Designing a nanobody against a Pseudomonas thioredoxin family protein

The site on this Pseudomonas thioredoxin family protein posed a problem of mixed chemistry. Acidic side chains and backbone groups lay close to small hydrophobic patches, so a binder had to cover nonpolar surface while supplying partners for polar groups that would otherwise face water. All structures and outcomes described here were computed, and none was tested in the laboratory.

Target sequence: MSMISLHNPFTLKSLLERYEHHRPSLLLIRSESCPPCVELHPQLETLAGQWPRVDFYEFNVDTCADPQQDFELTQLFQWWGVKYLPSQIFLATGLTPDIISTRRLDVIERKLHALSRPAADLTPPGIQPR

Starting nanobody: QVQLVESGGGLVQAGGSLRLSCAASGSISSNSNMGWYRQAPGKQRELVATIGYGDGPQYADSVKGRFTISRDNAKNTVYLQMNSLKPEDTAVYYCRHSQVRGGIYSSYWGQGTQVTVSS

Folding the sequences together gives this model.
């Protein structure tokens, strides 16, 4: 499973604002001008293959095509609290986006484990998602 | 704060050449991503070429083999060498600079330089 590339800040906005997510998701915010991003990106491509029930997205900020897209992206970063690159955003139905900024794959994997069992602590025993 | 100034545009006959320059003032990173975009009347702005830290030069299909992007980090300047120009290359050309410093993303656009290619 490879990461799905997002190229448009408005598509990114739609994803971040969505209440329902078909599957739990991880979104990488990156730039080719960001050495830690360049190092992390292939590691997440590999990790995506190990998590077939999680959708992996990536947004390269360098793909903004005009000043309006750059402005929209900046507004999204300010609104959601994306301060540093690389950033990882964890998405699941009914959960507020969880944003972190790390180079550490072990931190990302711990978040993925927690995300892959959404509401497990809130689901009564004997009732499981189909 | 970064300010970008494009120069080198003008009127040229089809088949001719121009070299665009984009000089950056202010604090820029040597590993920044710099690029050229263009906008023809009534059309959306489109990517022409980029050159960045993690990649070598990248080009739109419509300009491959005719245009060459390069950078001079000592002068904080990016160039676009445009050869074999065609009337469809007529546009305002904009320089874009983006960088991540201390993990923080920023981007800047120039004011644009007109390129007009007559048949």

Residues are numbered sequentially along each chain, without an antibody numbering scheme.

In the starting model, the binder's CDR1 and CDR2 met the target's stretch from E32 to V38. CDR3 reached the target's C34, V61, Y84 and L85 and the acidic D62 and D70, while the binder's Y37, R45 and W109 covered the target's A65 to P67. Each trial altered the current lead, which at first was this design.

Trial 1 made I104V in CDR3, probably a neutral change for binding. Isoleucine had rested against the target's Y84, and valine did the same with one carbon fewer. That carbon apparently contributed little. The lead kept I104.

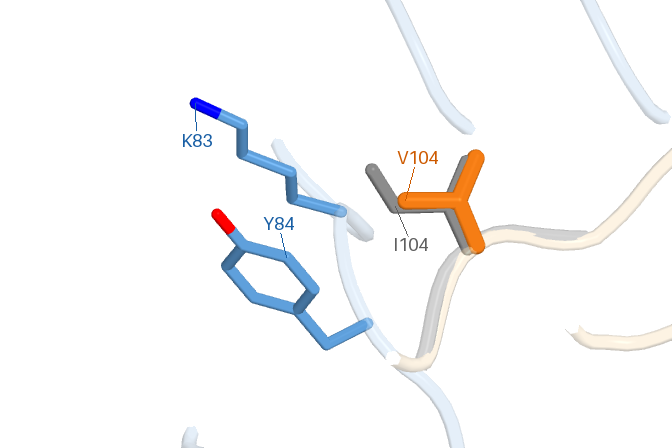
I104V beside the target's K83 and Y84, with the old side chain gray, the new one orange and target residues blue. Here and below, any dashes link polar atoms that lie close in one sampled model; a bond that most other predictions lack is treated as absent in the text.

Trial 2 applied S32K in CDR1 and S98Y in CDR3, yielding a much looser predicted binder. The binder's S32 had only grazed the target's S33, while S98 had hydrogen-bonded to the target's D62. The variant could not be placed reliably. Tyrosine may have been too long to reproduce the serine's bond, but the lysine could also have been responsible. Neither change was kept.

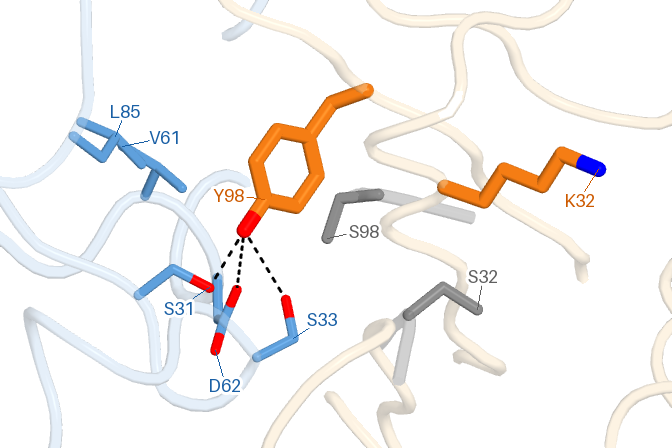
S32K and S98Y near the target's S33, V61 and D62.

Once V100Q and G103W were made in CDR3 in trial 3, the binder was expected to grip far more loosely than the current lead. V100 had sat against the target's S33, C34 and L85, and G103 had formed a backbone-to-backbone hydrogen bond with that same L85. No dependable binding geometry emerged. Either a polar amide on a largely nonpolar patch or a bulky ring at a close backbone approach could explain this, and both were dropped.

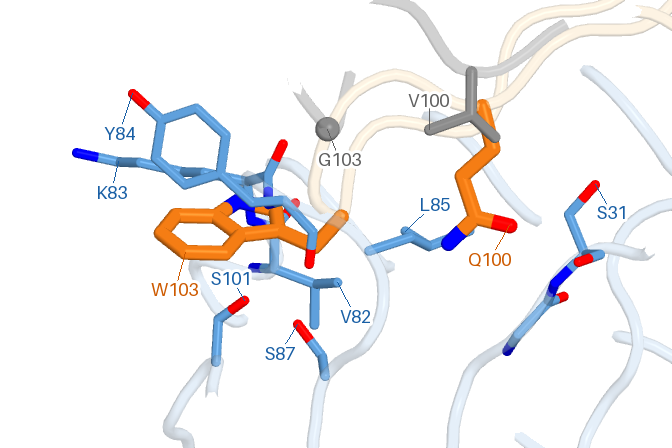
V100Q and G103W, overlaid on the earlier pose, near the target's K83, Y84 and L85.

Trial 4, Y53N in CDR2, probably gave a far worse binder. The tyrosine had lain against the target's P35 and V38, and the asparagine variant had no trustworthy placement. Aromatic rings sit well on proline, and a short amide plausibly left this hydrophobic patch uncovered. Y53 stayed.

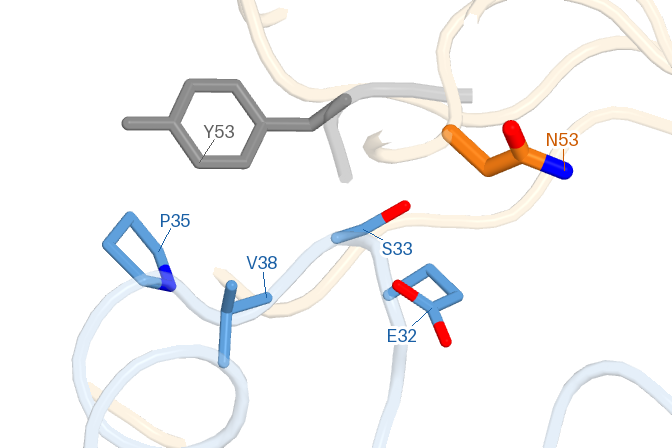
Y53N near the target's S33, P35 and V38.

In trial 5, V100L and Y105L in CDR3 yielded a much weaker binder in the prediction. V100 had touched the target's S33, C34 and L85, while Y105 had covered the target's V61 and L85 and hydrogen-bonded to its D70. The variant's position was uncertain. Both leucines offered hydrophobic surface in a different shape, but this trial could not separate their effects. The pair was discarded.

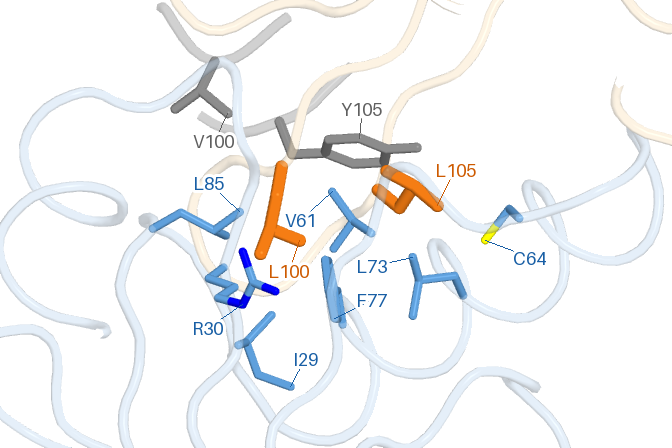
V100L and Y105L, overlaid on the earlier pose, near the target's V61, L73, F77 and L85.

With Y53W in CDR2 in trial 6, the binder was predicted to hold more loosely than the current lead, though the drop was smaller than with asparagine. Tyrosine's contacts with the target's P35 and V38 gave way to an unreliable model. Tryptophan preserved aromatic character, so the size and shape of the ring probably mattered too. The lead kept tyrosine.

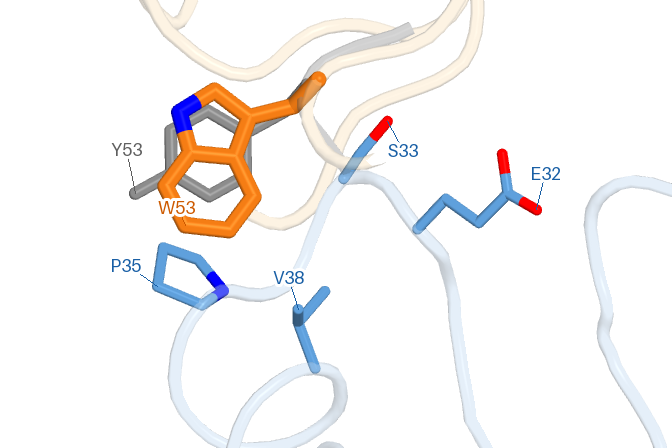
Y53W near the target's S33, P35 and V38.

Trial 7 introduced R96I at the base of CDR3, a change likely to weaken binding greatly. Arginine had hydrogen-bonded to the backbone of the target's V61 and D62, leaned on D62 and formed a salt bridge with the target's D70. Isoleucine can make none of those polar interactions, which may be why the variant found no convincing position. It was not kept.

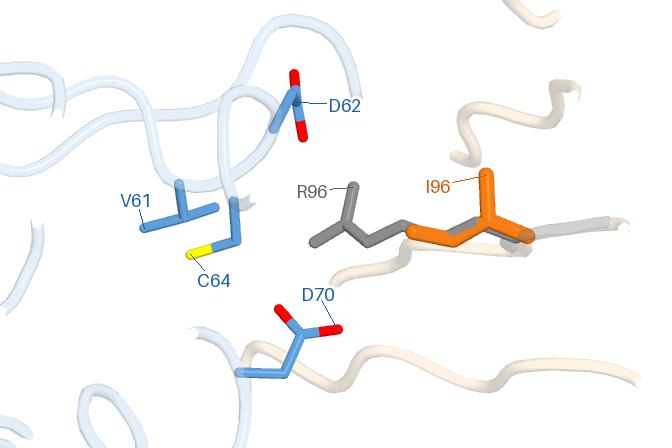
R96I, overlaid on the earlier pose, near the target's V61, D62, C64 and D70.

R96G, applied to the same lead in trial 8, also yielded a far looser predicted binder, again without a reliable placement. Glycine removed the side chain that had reached the target's V61, D62 and D70. This suggested that isoleucine's branched bulk had not been the whole problem. The change was dropped.

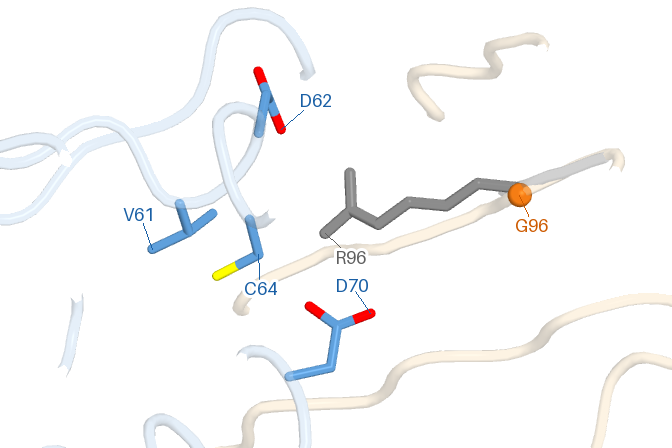
R96G, overlaid on the earlier pose, near the target's V61, D62, C64 and D70.

Once R96M was made in trial 9, the expected grip was much weaker than the current lead's, and the arrangement of the complex was unresolved. Methionine is long and flexible like arginine, but has no charge or side-chain donor for the target's backbone carbonyls and D70. Taken together, the three replacements implied that this position needed a polar, probably positive, tip. R96 remained.

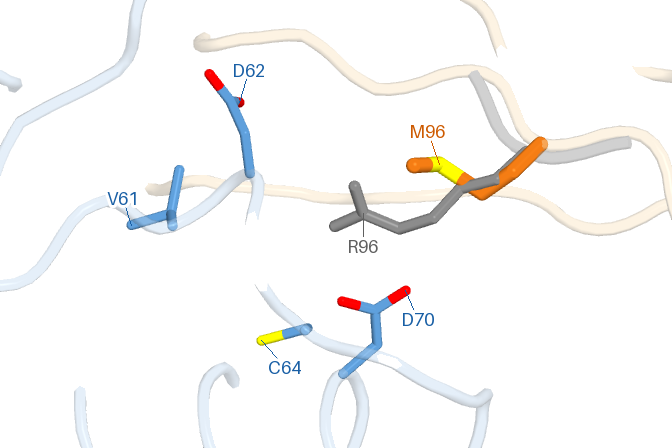
R96M, overlaid on the earlier pose, near the target's V61, D62, C64 and D70.

Trial 10 made V100L alone in CDR3, and the result was probably a far worse binder. Valine had fitted against the target's S33, C34 and L85, whereas the leucine variant could not be positioned with confidence. The space seemed too tight for a longer side chain, and valine stayed. Since this change was damaging by itself, trial 5 said little about Y105L.

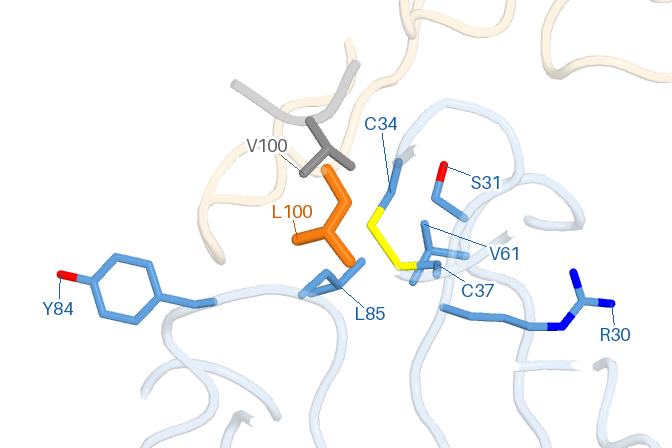
V100L, overlaid on the earlier pose, near the target's C34, C37 and L85.

Y53S and G54P, applied together to CDR2 in trial 11, yielded a looser predicted binder. Y53 had covered the target's P35 and V38, and G54 had brushed the target's E32 and V38. The new model was too uncertain to give contacts. Serine removed the ring while proline restricted the backbone and removed its NH, so either could have mattered. Neither was retained.

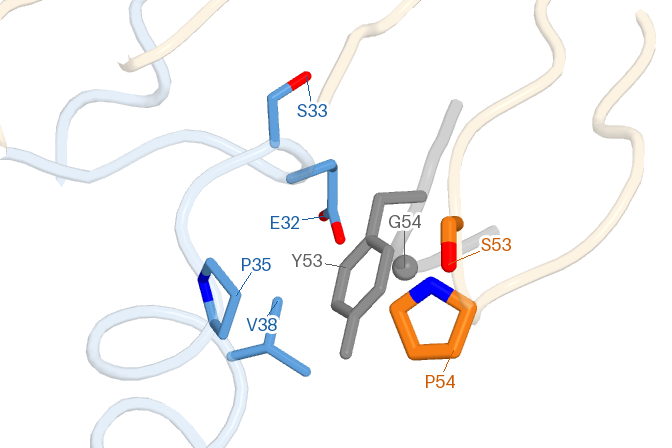
Y53S and G54P near the target's E32, P35 and V38.

With G103T in CDR3 in trial 12, the binder was expected to hold far more loosely than the current lead. Glycine's backbone had paired with that of the target's L85, and the threonine variant had no dependable placement. A side chain here may have crowded the pairing or disfavored the loop's shape, which would also fit the result with tryptophan in trial 3. G103 stayed.

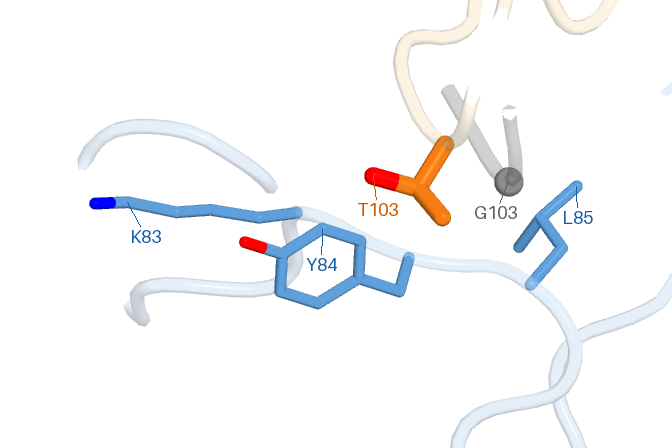
G103T near the target's K83, Y84 and L85.

Trial 13 made Y105H in CDR3, probably giving a better binder. Histidine kept tyrosine's contacts with the target's V61 and L85 but gave up the hydrogen bond to its D70, and the binder's V100 lost touch with the target's L85. A smaller ring may have fitted more comfortably, although the contacts, which showed only losses, did not explain the gain. This variant became the current lead.

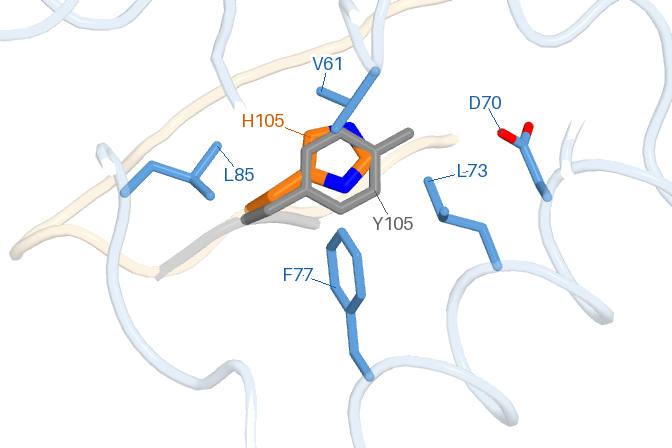
Y105H near the target's V61, D70 and L85.

R96K, applied to CDR3 of that lead in trial 14, yielded a tighter predicted binder. Lysine preserved the salt bridge with the target's D70 and bonded to the backbone of the target's D62 and C64, where arginine had used V61 and D62. It shed arginine's packing against D62 and C64. In CDR1, the binder's N31 and N33 lost their backbone hydrogen bonds to the target's S33, with N31 now touching the target's P35 and N33 bonding to its D62. Unlike the uncharged replacements, lysine retained a positive hydrogen-bond donor, and its compact tip may have suited these carbonyls better. K96 was carried forward.

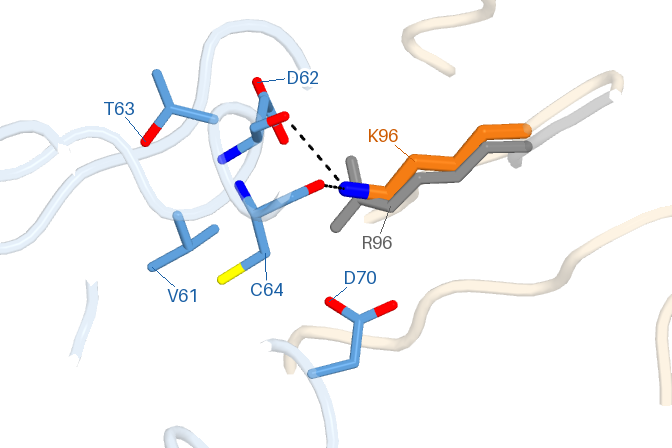
R96K near the target's V61, D62, C64 and D70.

Once G52N was made in CDR2 in trial 15, the binder was predicted to grip about as tightly as the current lead. Glycine had made no consistent contact, and asparagine only skimmed the target's E32. The binder's G54 lost a backbone hydrogen bond to that glutamate, and its D55 lost contact with it. The binder's N33 shifted its packing from the target's D62 to S33. These rearrangements brought no evident net benefit, and G52 was kept.

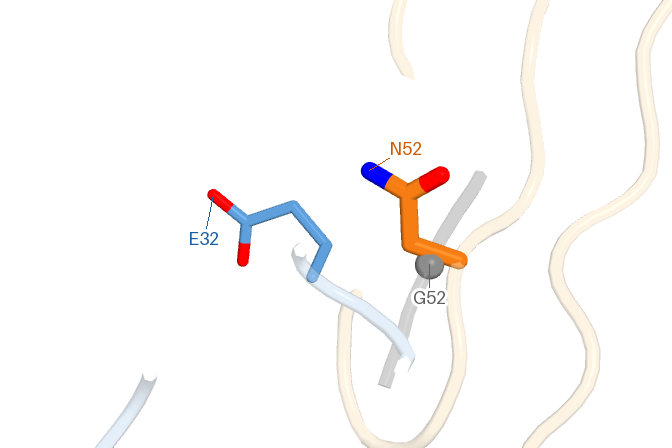
G52N beside the target's E32.

Trial 16, G102P in CDR3, probably produced a far worse binder. Glycine had made only glancing contact with the target's Y84, and the proline variant could not be placed reliably. So slight a contact hardly accounted for the drop. More plausibly, proline distorted the loop just before the binder's G103 paired with the target's L85. The change was dropped.

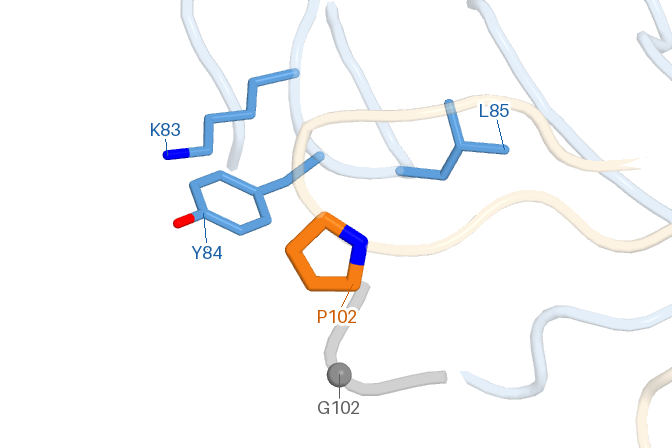
G102P, overlaid on the earlier pose, near the target's K83, Y84 and L85.

In trial 17, V100I in CDR3 yielded a much looser binder in the prediction. Valine had been resting on the target's S33 and C34, and with isoleucine the complex became uncertain. Isoleucine keeps valine's branching and adds a single carbon, so this result, like the one with leucine, pointed to a strict size limit. V100 remained.

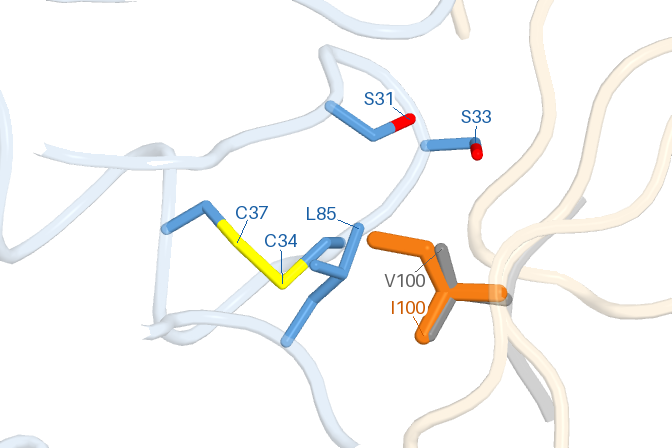
V100I, overlaid on the earlier pose, near the target's S33, C34, C37 and L85.

With N31I in CDR1 and G54Y in CDR2 in trial 18, the binder was expected to grip more tightly than the current lead. Asparagine had touched the target's P35, and isoleucine reached both P35 and S33. Y54 exchanged glycine's backbone bond to the target's E32 for contact with its P35 and V38. The binder's N33 regained a backbone bond to the target's S33, while its N33 and Y37 lost hydrogen bonds to the target's D62, and K96 lost its salt bridge with the target's D70. Better coverage of the hydrophobic patch may have outweighed those losses, though neither change could be credited alone. Both were kept.

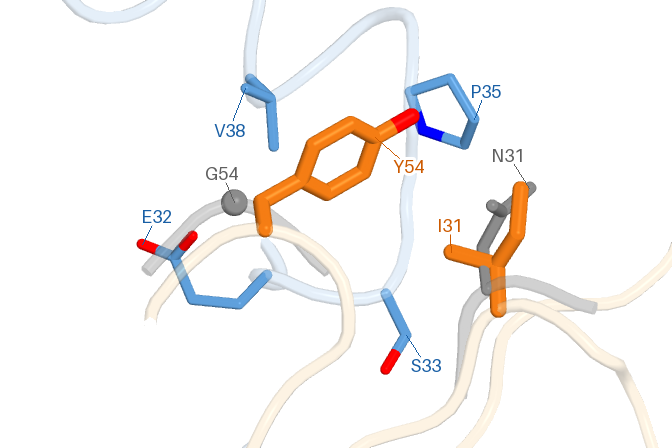
N31I and G54Y near the target's E32, S33, P35 and V38.

That variant was the best design overall. It carried N31I, G54Y, R96K and Y105H, had a confidently modelled interface and was predicted to bind far better than the starting nanobody.

Final design: QVQLVESGGGLVQAGGSLRLSCAASGSISSISNMGWYRQAPGKQRELVATIGYYDGPQYADSVKGRFTISRDNAKNTVYLQMNSLKPEDTAVYYCKHSQVRGGIHSSYWGQGTQVTVSS

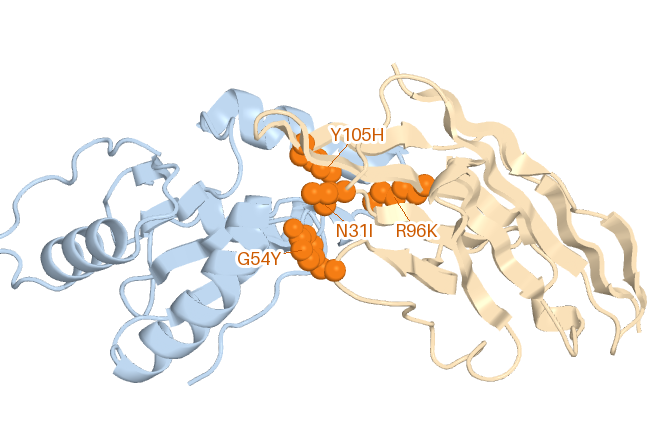
The final complex, with the target pale blue, the binder pale orange and side chains that differ from the start as orange spheres.

Against this target, the predictions favored a positive hydrogen-bond donor at binder position 96, with lysine ahead of arginine. In the final model it bonded to the backbone of the target's D62 and C64 without a salt bridge. The binder's S98 supplied a hydrogen bond to the target's D62, and S107 and W109 did so to its D70. The binder's W109, Y37 and R45 also covered the target's A65 to P67, although these positions were never varied.

The predictions also favored hydrophobic cover for the target's P35 and V38, supplied in the end by the binder's I31 and Y54. Tyrosine beat every replacement tried at binder position 53, but was no longer among the final model's main contacts, so its role may have shifted. The binder's D55 remained close to the target's E32, a like-charge pairing that went untested.

In CDR3, the predictions favored a compact fit: valine at 100 against the target's S33 and C34, glycines at 102 and 103 for the backbone pairing with its L85, and histidine at 105 against its V61 and L85. Position 104 accepted isoleucine or valine against the target's Y84. The changes to avoid, as modelled, were uncharged residues at 96, anything larger than valine at 100, proline at 102 and added bulk at 103.